# Editing a minibinder against a cyclic nucleotide-binding domain-containing protein

The target is a cyclic nucleotide-binding domain-containing protein from Bacteroidota.

Target sequence: MLTEENINLFKKVARKLELKKSDFFIRENELCNLIGIVESGTLYSYFEDADGDIIVNELYSKNAVVTSYRSFLTEIPSPAFIKAYSNTIIYVVDKELYNELVLEHQFLLLFKKIIEELFVNKCFKETSLVKLKAKERYLELISVRENIEQDFPQHLIASYLKIRAETLSRLKSLDLHQGRK

Starting binder: DEEEEEEEQEENDEFLRILIRILERRKSPKTRRKLLEILAKELGSNVSPEIREEVRRVIRKYRR

Predicted structure:
């Protein structure tokens, strides 16, 4: 997993990208040429279904790796939007610099760890969705990401968990009444 | 402290050597400008006199 040392090294070669609330990091069908690490703020990635409703894929906060990785890696159009939920600062490296950095062992190791984090997070999400019920997914999420409910509104969290907003509201009500310590 | 300072210097020296190697290999003006900015910033870091002079030389060579 990414250490503070890894993140500091990334920042040394990155540039700051500032996004206002509702600005796009990437739009669907654009080529993504940036890989970033969030310094502050929040973003979410989403797809639009046939009816135009959003389906949240990922929620990003401080120290998260943010990119449309398939687009970044393979140079095909992004399948997702990535949008700032709040005012956000991201340290980013563009594809041109990335290609040069990975020729150097120290940076190859850094980007290997970044990609490993992306992969493990995808595996974790897939496993949770397949094996856990709604309540278990909610409890797992708040145990791993303690600030998630402060960082994002219920409807984005519910979409991320693949549960209905009413279900999430009920689960939050039960959790509160049980007197969490 | 003296040992920690020497280790920090060696790490910073190696980081700057890497950046110089990339800068001299890379032909894109955009990437070069970015690397020059990083090199200039890192002159304030704990680096050896040899690397400090090499960074200054590289900056003079490519800042046009």
């Amino acid at each position: 997993m990414l250490t503070e040392e890894n993140i500091n090294l990334f920042k040394k070669v990155a540039r700051k990208l500032e996004l206002k609330k509702s600005d796009f990091f990437i739009r669907e069908n654009e080529l993504c040429n940036l890989i970033g690490i969030v310094e502050s703020g929040t973003l979410y990635s989403y797809f639009e279904d046939a009816d135009g409703d959003i389906i949240v894929n990922e929620l990003y906060s401080k120290n998260a790796v943010v990119t449309s990785y398939r687009s970044f890696l393979t140079e095909i159009p992004s399948p997702a939007f990535i949008k700032a939920y709040s005012n956000t600062i991201i340290y980013v490296v563009d594809k041109e610099l990335y290609n040069e950095l990975v020729l150097e062992h120290q940076f190859l190791l850094l980007f290997k760890k970044i990609i490993e984090e992306l992969f493990v997070n995808k595996c974790f999400k897939e496993t949770s969705l397949v094996k856990l019920k709604a309540k278990e997914r909610y409890l797992e999420l708040i145990s791993v990401r303690e600030n998630i409910e402060q960082d994002f509104p219920q409807h984005l969290i519910a979409s991320y968990l693949k549960i209905r907003a009413e279900t999430l509201s009920r689960l939050k009500s039960l959790d509160l009444h049980q007197g969490r310590k | 402290d003296e040992e920690e300072e020497e280790e920090e210097q060696e790490e910073n020296d190696e980081f700057l050597r890497i950046l110089i190697r990339i800068l001299e290999r890379r032909k894109s003006p955009k990437t070069r400008r970015k690397l020059l900015e990083i090199l200039a910033k890192e002159l304030g870091s704990n680096v050896s006199p040899e690397i400090r002079e090499e960074v200054r030389r590289v900056i003079r060579k490519y800042r046009r």

All structures and binding effects described here are computed predictions, and none is an experimental measurement.

## I22Y

Ile22, in the binder's first helix, rests against the target's Glu100, Leu101 and Glu104. Would a variant with tyrosine here bind better or worse than the starting design, which is the incumbent, or best design so far?

Worse, the prediction says. The variant cannot be placed reliably on the target, so its contacts are unknown. A plausible reason is that the space beside Leu101 suits a compact hydrophobic side chain and cannot take a long aromatic one.

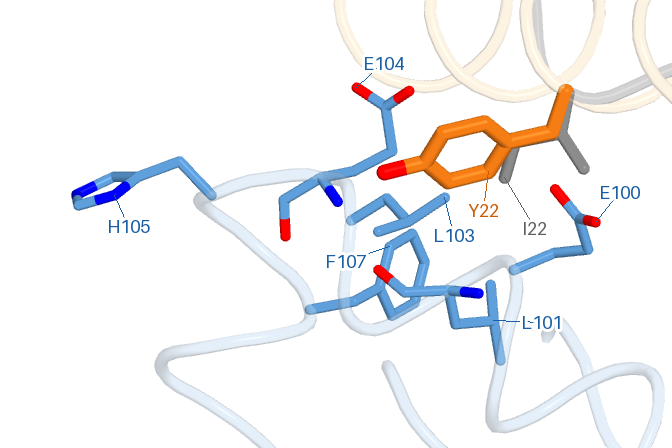
I22Y laid onto the earlier design's pose, with the old side chain in gray, the new one in orange, and target residues including Glu100, Leu101 and Glu104 in blue. In every panel, a dashed line is a polar contact in that particular model; a bond that most other predictions lack is treated as absent in the text.

## N12W

Asn12, also in the binder's first helix, only grazes the target's Lys12. Does predicted binding rise when it becomes tryptophan?

No, it falls, and the edit is dropped. Tryptophan can lie favorably along a lysine side chain, but no dependable bound arrangement emerges to show that here. The large ring may simply be hard to fit where a small polar residue sits.

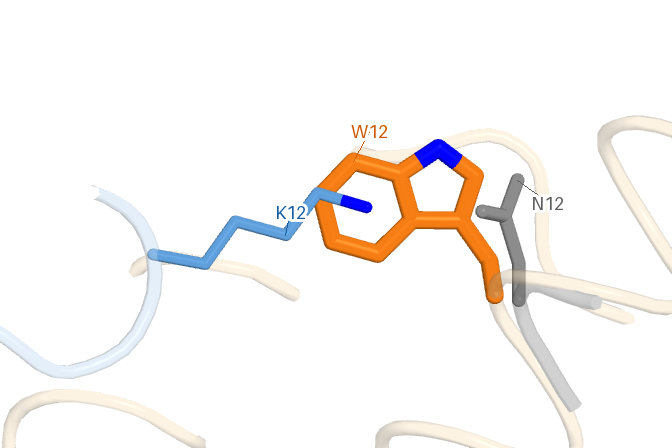
N12W on the binder, beside the target's Lys12.

## L35R

Leu35, in the binder's second helix, makes light contact with the target's Leu97. Is arginine here a good idea or a bad one for binding?

A bad idea; predicted binding drops. The modelled complex is too uncertain to read contacts from. Arginine may bring a charge into a hydrophobic spot, disturbing either the approach to Leu97 or the packing of the binder's own helices.

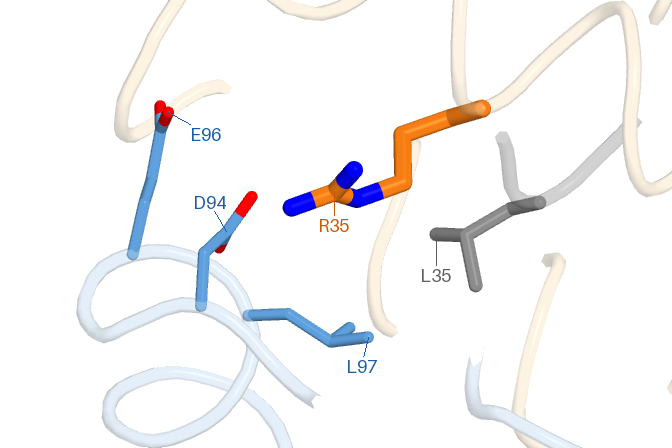
L35R, with the target's Asp94, Glu96 and Leu97.

## R21E

Arg21, in the binder's first helix, forms a salt bridge with Glu104 in a target loop. Would a glutamate variant bind better or worse than the incumbent?

It is predicted to bind worse, and its position on the target is unresolved. Reversing the charge rules out the salt bridge and would set one carboxylate near another, so attraction probably turns into repulsion along this acidic stretch of the target.

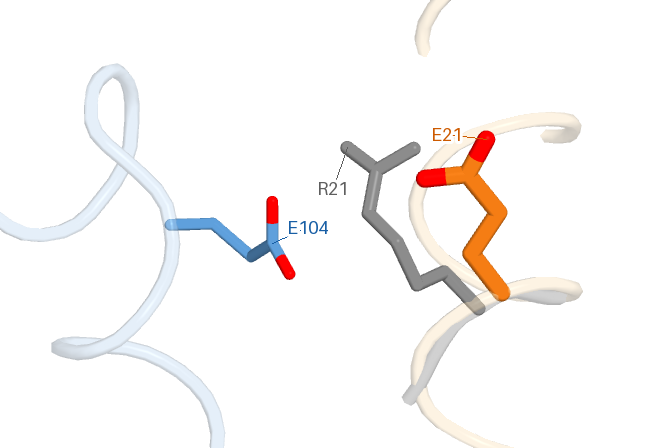
R21E, beside the target's Glu104.

## F15Y

Phe15, in the binder's first helix, nestles among the target's Leu9, Lys12, Val13 and Phe107. Does modelled binding rise with tyrosine in its place?

No, it falls, and no trustworthy placement is found. The edit adds only a hydroxyl to the ring. In this largely hydrophobic patch, that group may have to shed water without gaining a hydrogen bond, or it may lack room.

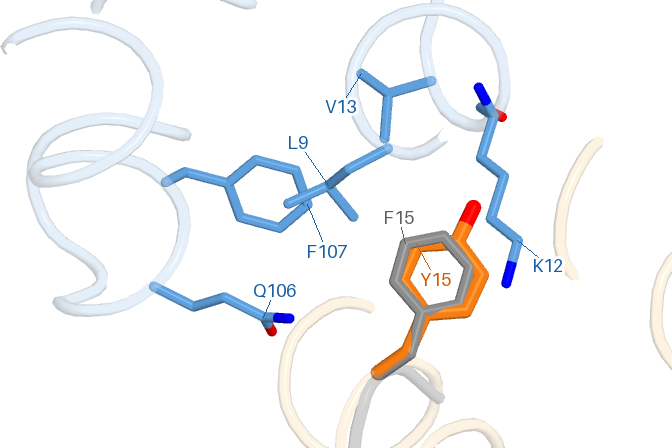
F15Y, among the target's Leu9, Lys12, Val13, Gln106 and Phe107.

## F15D

The binder's Phe15, with its ring against the same target patch, now becomes aspartate. Good idea or bad idea for binding?

Bad idea; computed binding drops, again without a reliable picture of the complex. Aspartate might in principle pair with the target's Lys12, but it removes the ring and puts a charge among hydrophobic side chains. Taken with the tyrosine variant, this suggests that the patch prefers a wholly nonpolar partner. The starting design remains the incumbent.

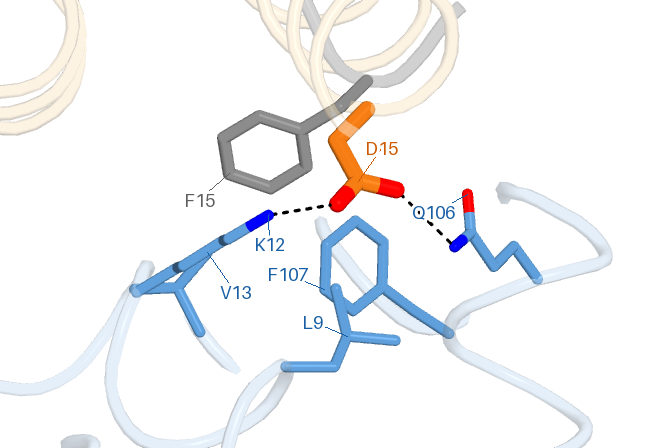
F15D, among the target's Leu9, Lys12, Val13, Gln106 and Phe107.

## K27P

Lys27 lies in the loop between the binder's first two helices and has no lasting contact with the target. Would a proline variant bind better or worse than the incumbent?

Far better, by prediction, and it becomes the new incumbent. Pro27 only brushes the target's Glu96, while the binder's Ile22 loses its contact with the target's Glu104, so the contacts do not explain so large a gain. Proline restricts the backbone, and one possibility is that it steadies the loop in a shape that presents both helices to the target.

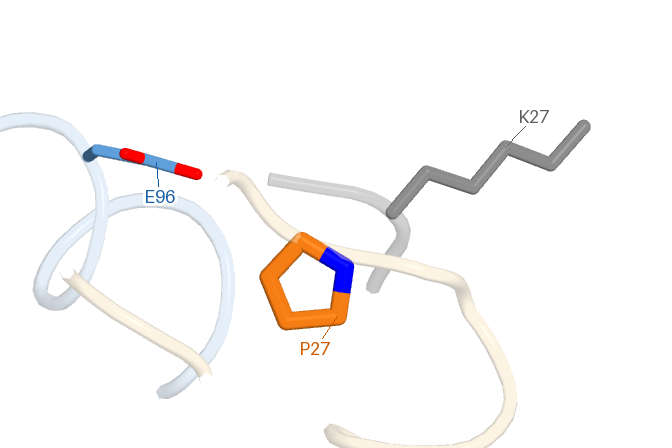
K27P, beside the target's Glu96.

## I18T

In the incumbent, which now carries K27P, Ile18 of the first helix lies against the target's Glu104, Gln106 and Phe107. Does predicted binding rise when it becomes threonine?

No, it stays about flat, and Ile18 is retained. Thr18 still meets Glu104 and Phe107 but not Gln106. Elsewhere, the binder's Ile22 and Pro27 gain contact with the target's Glu104 and Glu100, respectively, while the binder's Ser28 and Thr31 lose hydrogen bonds to the target's Glu96. Threonine branches as isoleucine does, which may preserve enough of the fit at this partly polar site.

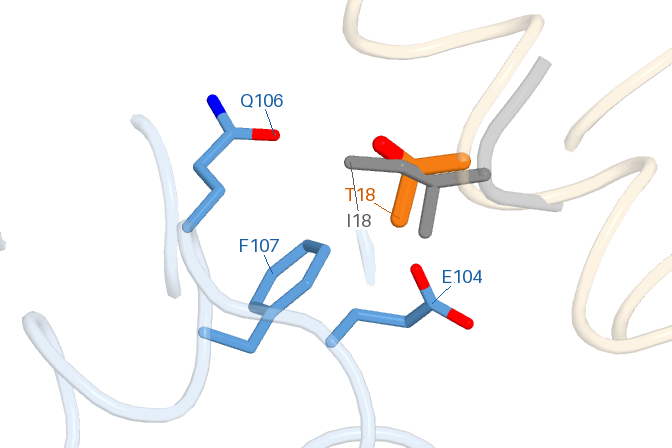
I18T, with the target's Glu104, Gln106 and Phe107.

## E11F

Glu11, in the binder's first helix, makes no consistent contact with the target. Is phenylalanine here a good idea or a bad one?

Neither, really. Predicted binding holds steady, and the edit is not kept. Phe11 leans on the target's Lys12, which also gains a salt bridge with the binder's Glu42. These additions may count for little because they involve a flexible lysine that is probably well solvated already.

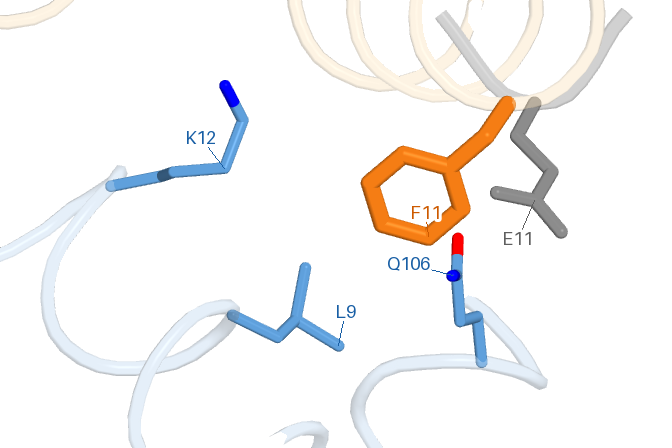
E11F, with the target's Leu9, Lys12 and Gln106.

## I38A

Ile38, in the binder's second helix, sits against the target's Val13. Would an alanine variant bind better or worse than the incumbent?

Worse, as computed. Ala38 no longer reaches Val13 and only skims the target's Lys12. A new contact between that lysine and the binder's Glu42 does not make up the difference. The likely cost is lost hydrophobic packing: the binder's Ile38 and Phe15 both cover Val13, and alanine is too short to do its share.

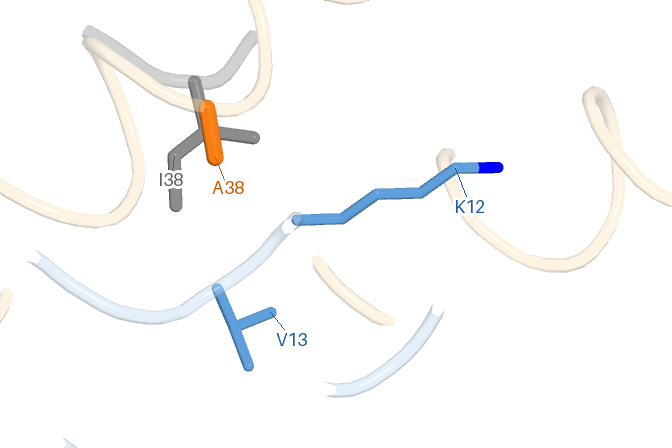
I38A, with the target's Lys12 and Val13.

## K30Y

Lys30, near the start of the binder's second helix, lightly touches Asp94 on a target strand. Does modelled binding rise with tyrosine there?

No, it stays flat, so the incumbent stands. Tyr30 makes only glancing contact with the target's Arg15, Asp94 and Glu96. The binder's Ile22, Pro27 and Thr31 gain packing against the target's Glu104, Glu100 and Leu97, respectively, but the binder's Ser28 loses its backbone hydrogen bond to Glu96. The ring seems to find no snug site, and the other shifts may cancel.

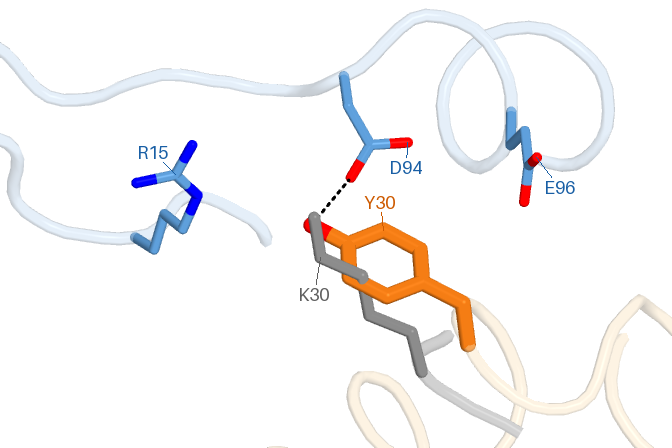
K30Y, with the target's Arg15, Asp94 and Glu96.

## R25Y

Arg25, at the end of the binder's first helix, forms salt bridges with the target's Glu100 and Glu104, hydrogen-bonds to the Glu100 backbone and lies along the target's Leu103. Is tyrosine here a good idea or a bad one?

A bad idea; predicted binding drops sharply. Tyr25 touches Leu103 and Glu104 and hydrogen-bonds to the latter, but the salt bridges and the bond to Glu100 are gone. The binder's Ser28 and Lys34 also lose hydrogen bonds to the target's Glu96 and Ala14, and new contacts from the binder's Asn12, Arg21 and Ile22 do not compensate. A neutral ring probably cannot replace a positive charge held between acidic side chains.

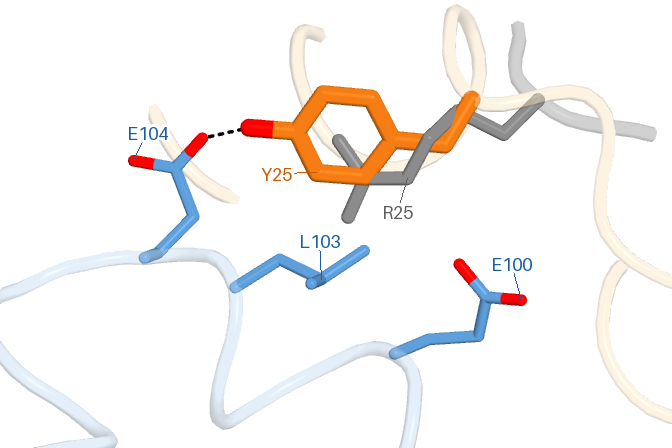
R25Y, with the target's Glu100, Leu103 and Glu104.

## L35T

The binder's Leu35, in the second helix, just reaches the target's Leu97. Would a threonine variant bind better or worse than the incumbent?

Neither; the prediction is about the same, and leucine stays. Thr35 keeps a faint contact with Leu97, the binder's Thr31 settles against that residue too, and the binder's Ile22 loses contact with the target's Leu101. Since arginine fares worse here, the position seems to tolerate a small neutral side chain more readily than a long charged one.

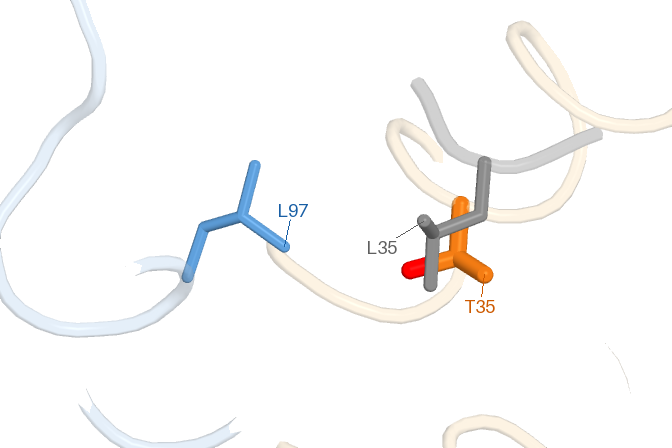
L35T, beside the target's Leu97.

## T31V

Thr31, in the binder's second helix, hydrogen-bonds to the target's Glu96. Does predicted binding rise when valine replaces it?

Yes, it rises, and T31V joins K27P in the incumbent. Val31 fits against the target's Glu96 and Leu97. The binder's Ile22 and Pro27 gain contact with the target's Glu104 and Glu100, while the binder's Ser28 gives up its backbone hydrogen bond to Glu96. Valine has nearly the shape of threonine, with a methyl in place of the hydroxyl. Nonpolar packing beside Leu97 is probably worth more than a hydrogen bond for which water competes.

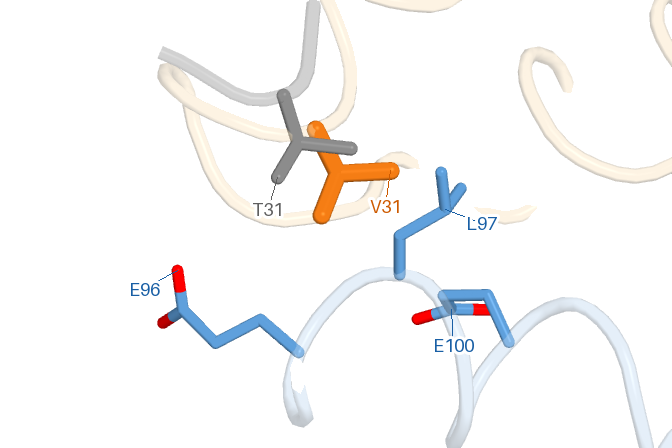
T31V, with the target's Glu96, Leu97 and Glu100.

## I18T

In the K27P/T31V incumbent, Ile18 of the first helix still contacts the target's Glu104, Gln106 and Phe107. Is threonine a good idea or a bad one in this setting?

Neither, really. Computed binding holds steady, and the edit is set aside. Thr18 again keeps Glu104 and Phe107 and loses Gln106, this time with no shifts elsewhere. The same result in both backgrounds suggests that reaching Gln106 adds little.

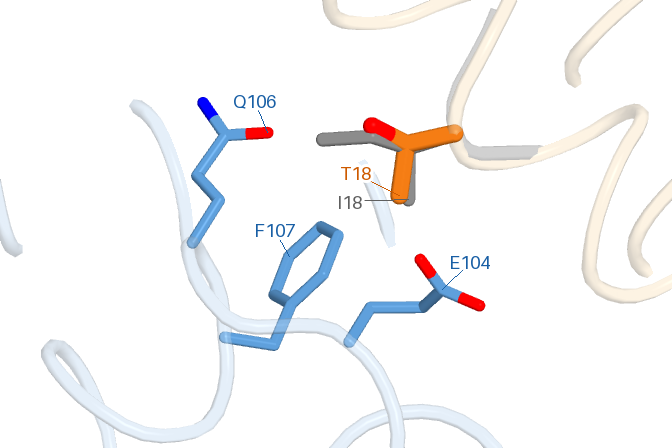
I18T, beside the target's Glu104, Gln106 and Phe107.

## S45R

Ser45, in the loop after the binder's second helix, has no stable contact with the target. Would an arginine variant bind better or worse than the incumbent?

Neither; it is expected to bind about as well, and serine remains. Arg45 finds no lasting partner either. The added charge is presumably too far from the target's acidic residues to matter.

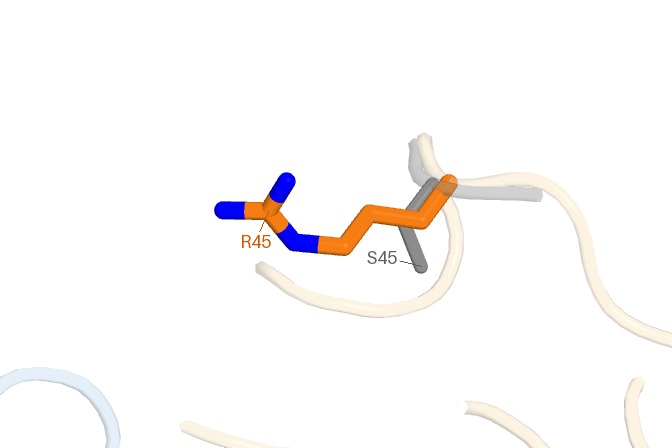
S45R, with no target residue near enough to be drawn.

## K34I

Lys34, in the binder's second helix, hydrogen-bonds to the backbone of Ala14 in a target loop. Does predicted binding rise with isoleucine instead?

No, it stays flat, and the incumbent is unchanged. Ile34 loses that bond and makes slight contact with the target's Leu97. A hydrogen bond from a flexible lysine may be worth little, or the small hydrophobic contact may offset its loss.

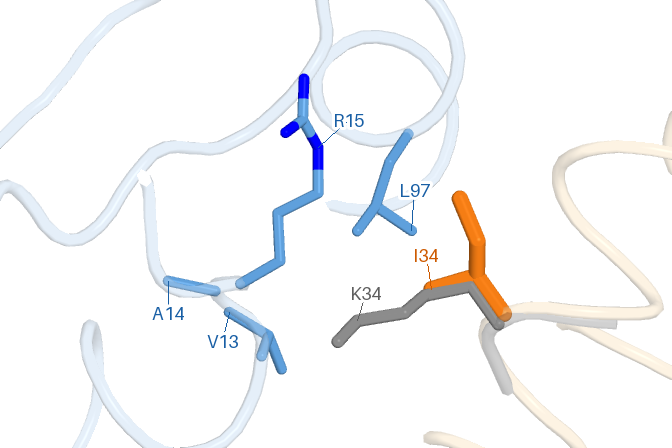
K34I, with the target's Val13, Ala14, Arg15 and Leu97.

## E6R

Glu6, early in the binder's first helix, does not engage the target in any sustained way. Is arginine here a good idea or a bad one?

Neither; modelled binding holds steady, and the edit is not carried forward. Arg6 also stays clear of the target. Set beside R21E, this suggests that a charge reversal matters mainly where the residue has a partner across the interface.

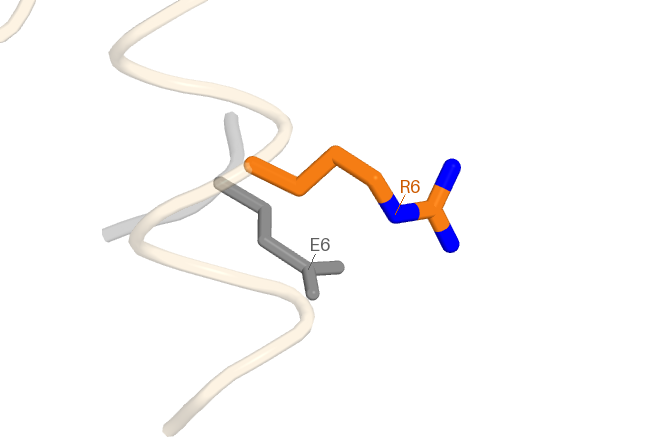
E6R, with no target residue within drawing distance.

## The final design and what the target wants

The best design overall is K27P/T31V, which is predicted to bind far better than the start and has a confidently modelled interface.

Final binder: DEEEEEEEQEENDEFLRILIRILERRPSPKVRRKLLEILAKELGSNVSPEIREEVRRVIRKYRR

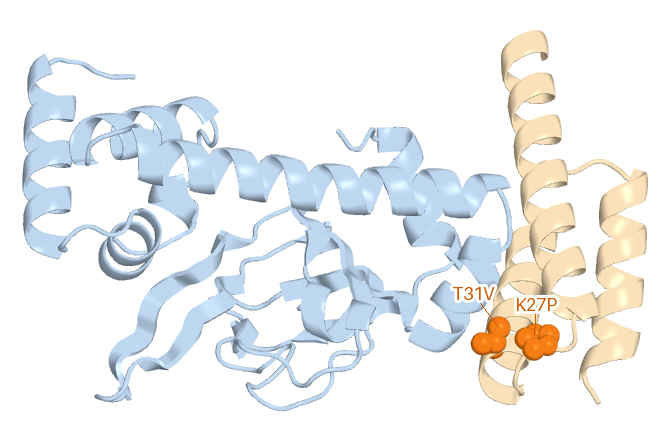
The whole final complex, with the target in pale blue, the binder in pale orange, and the side chains that differ from the start as orange spheres.

The predictions favor a binder that combines fitted hydrophobic side chains with well-placed positive charge. On the hydrophobic side, they favor phenylalanine at binder position 15, facing the target's Leu9, Val13 and Phe107, and isoleucine at positions 38 and 22, facing the target's Val13 and Leu101. At position 31 they prefer valine, against the target's Glu96 and Leu97, to a hydrogen-bonding threonine. The target's Glu100 and Glu104 call for arginine at binder position 25, supported by another at 21. The largest predicted gain comes from proline at position 27, possibly through the shape of the loop.

The predictions argue against polar groups at binder position 15, large rings at 12 and 22, a long charged residue at 35, a shortened side chain at 38, and any loss of the arginines at 21 and 25. They tolerate threonine at 18 or 35, and show no benefit from the edits tried at 6, 11, 30, 34 and 45.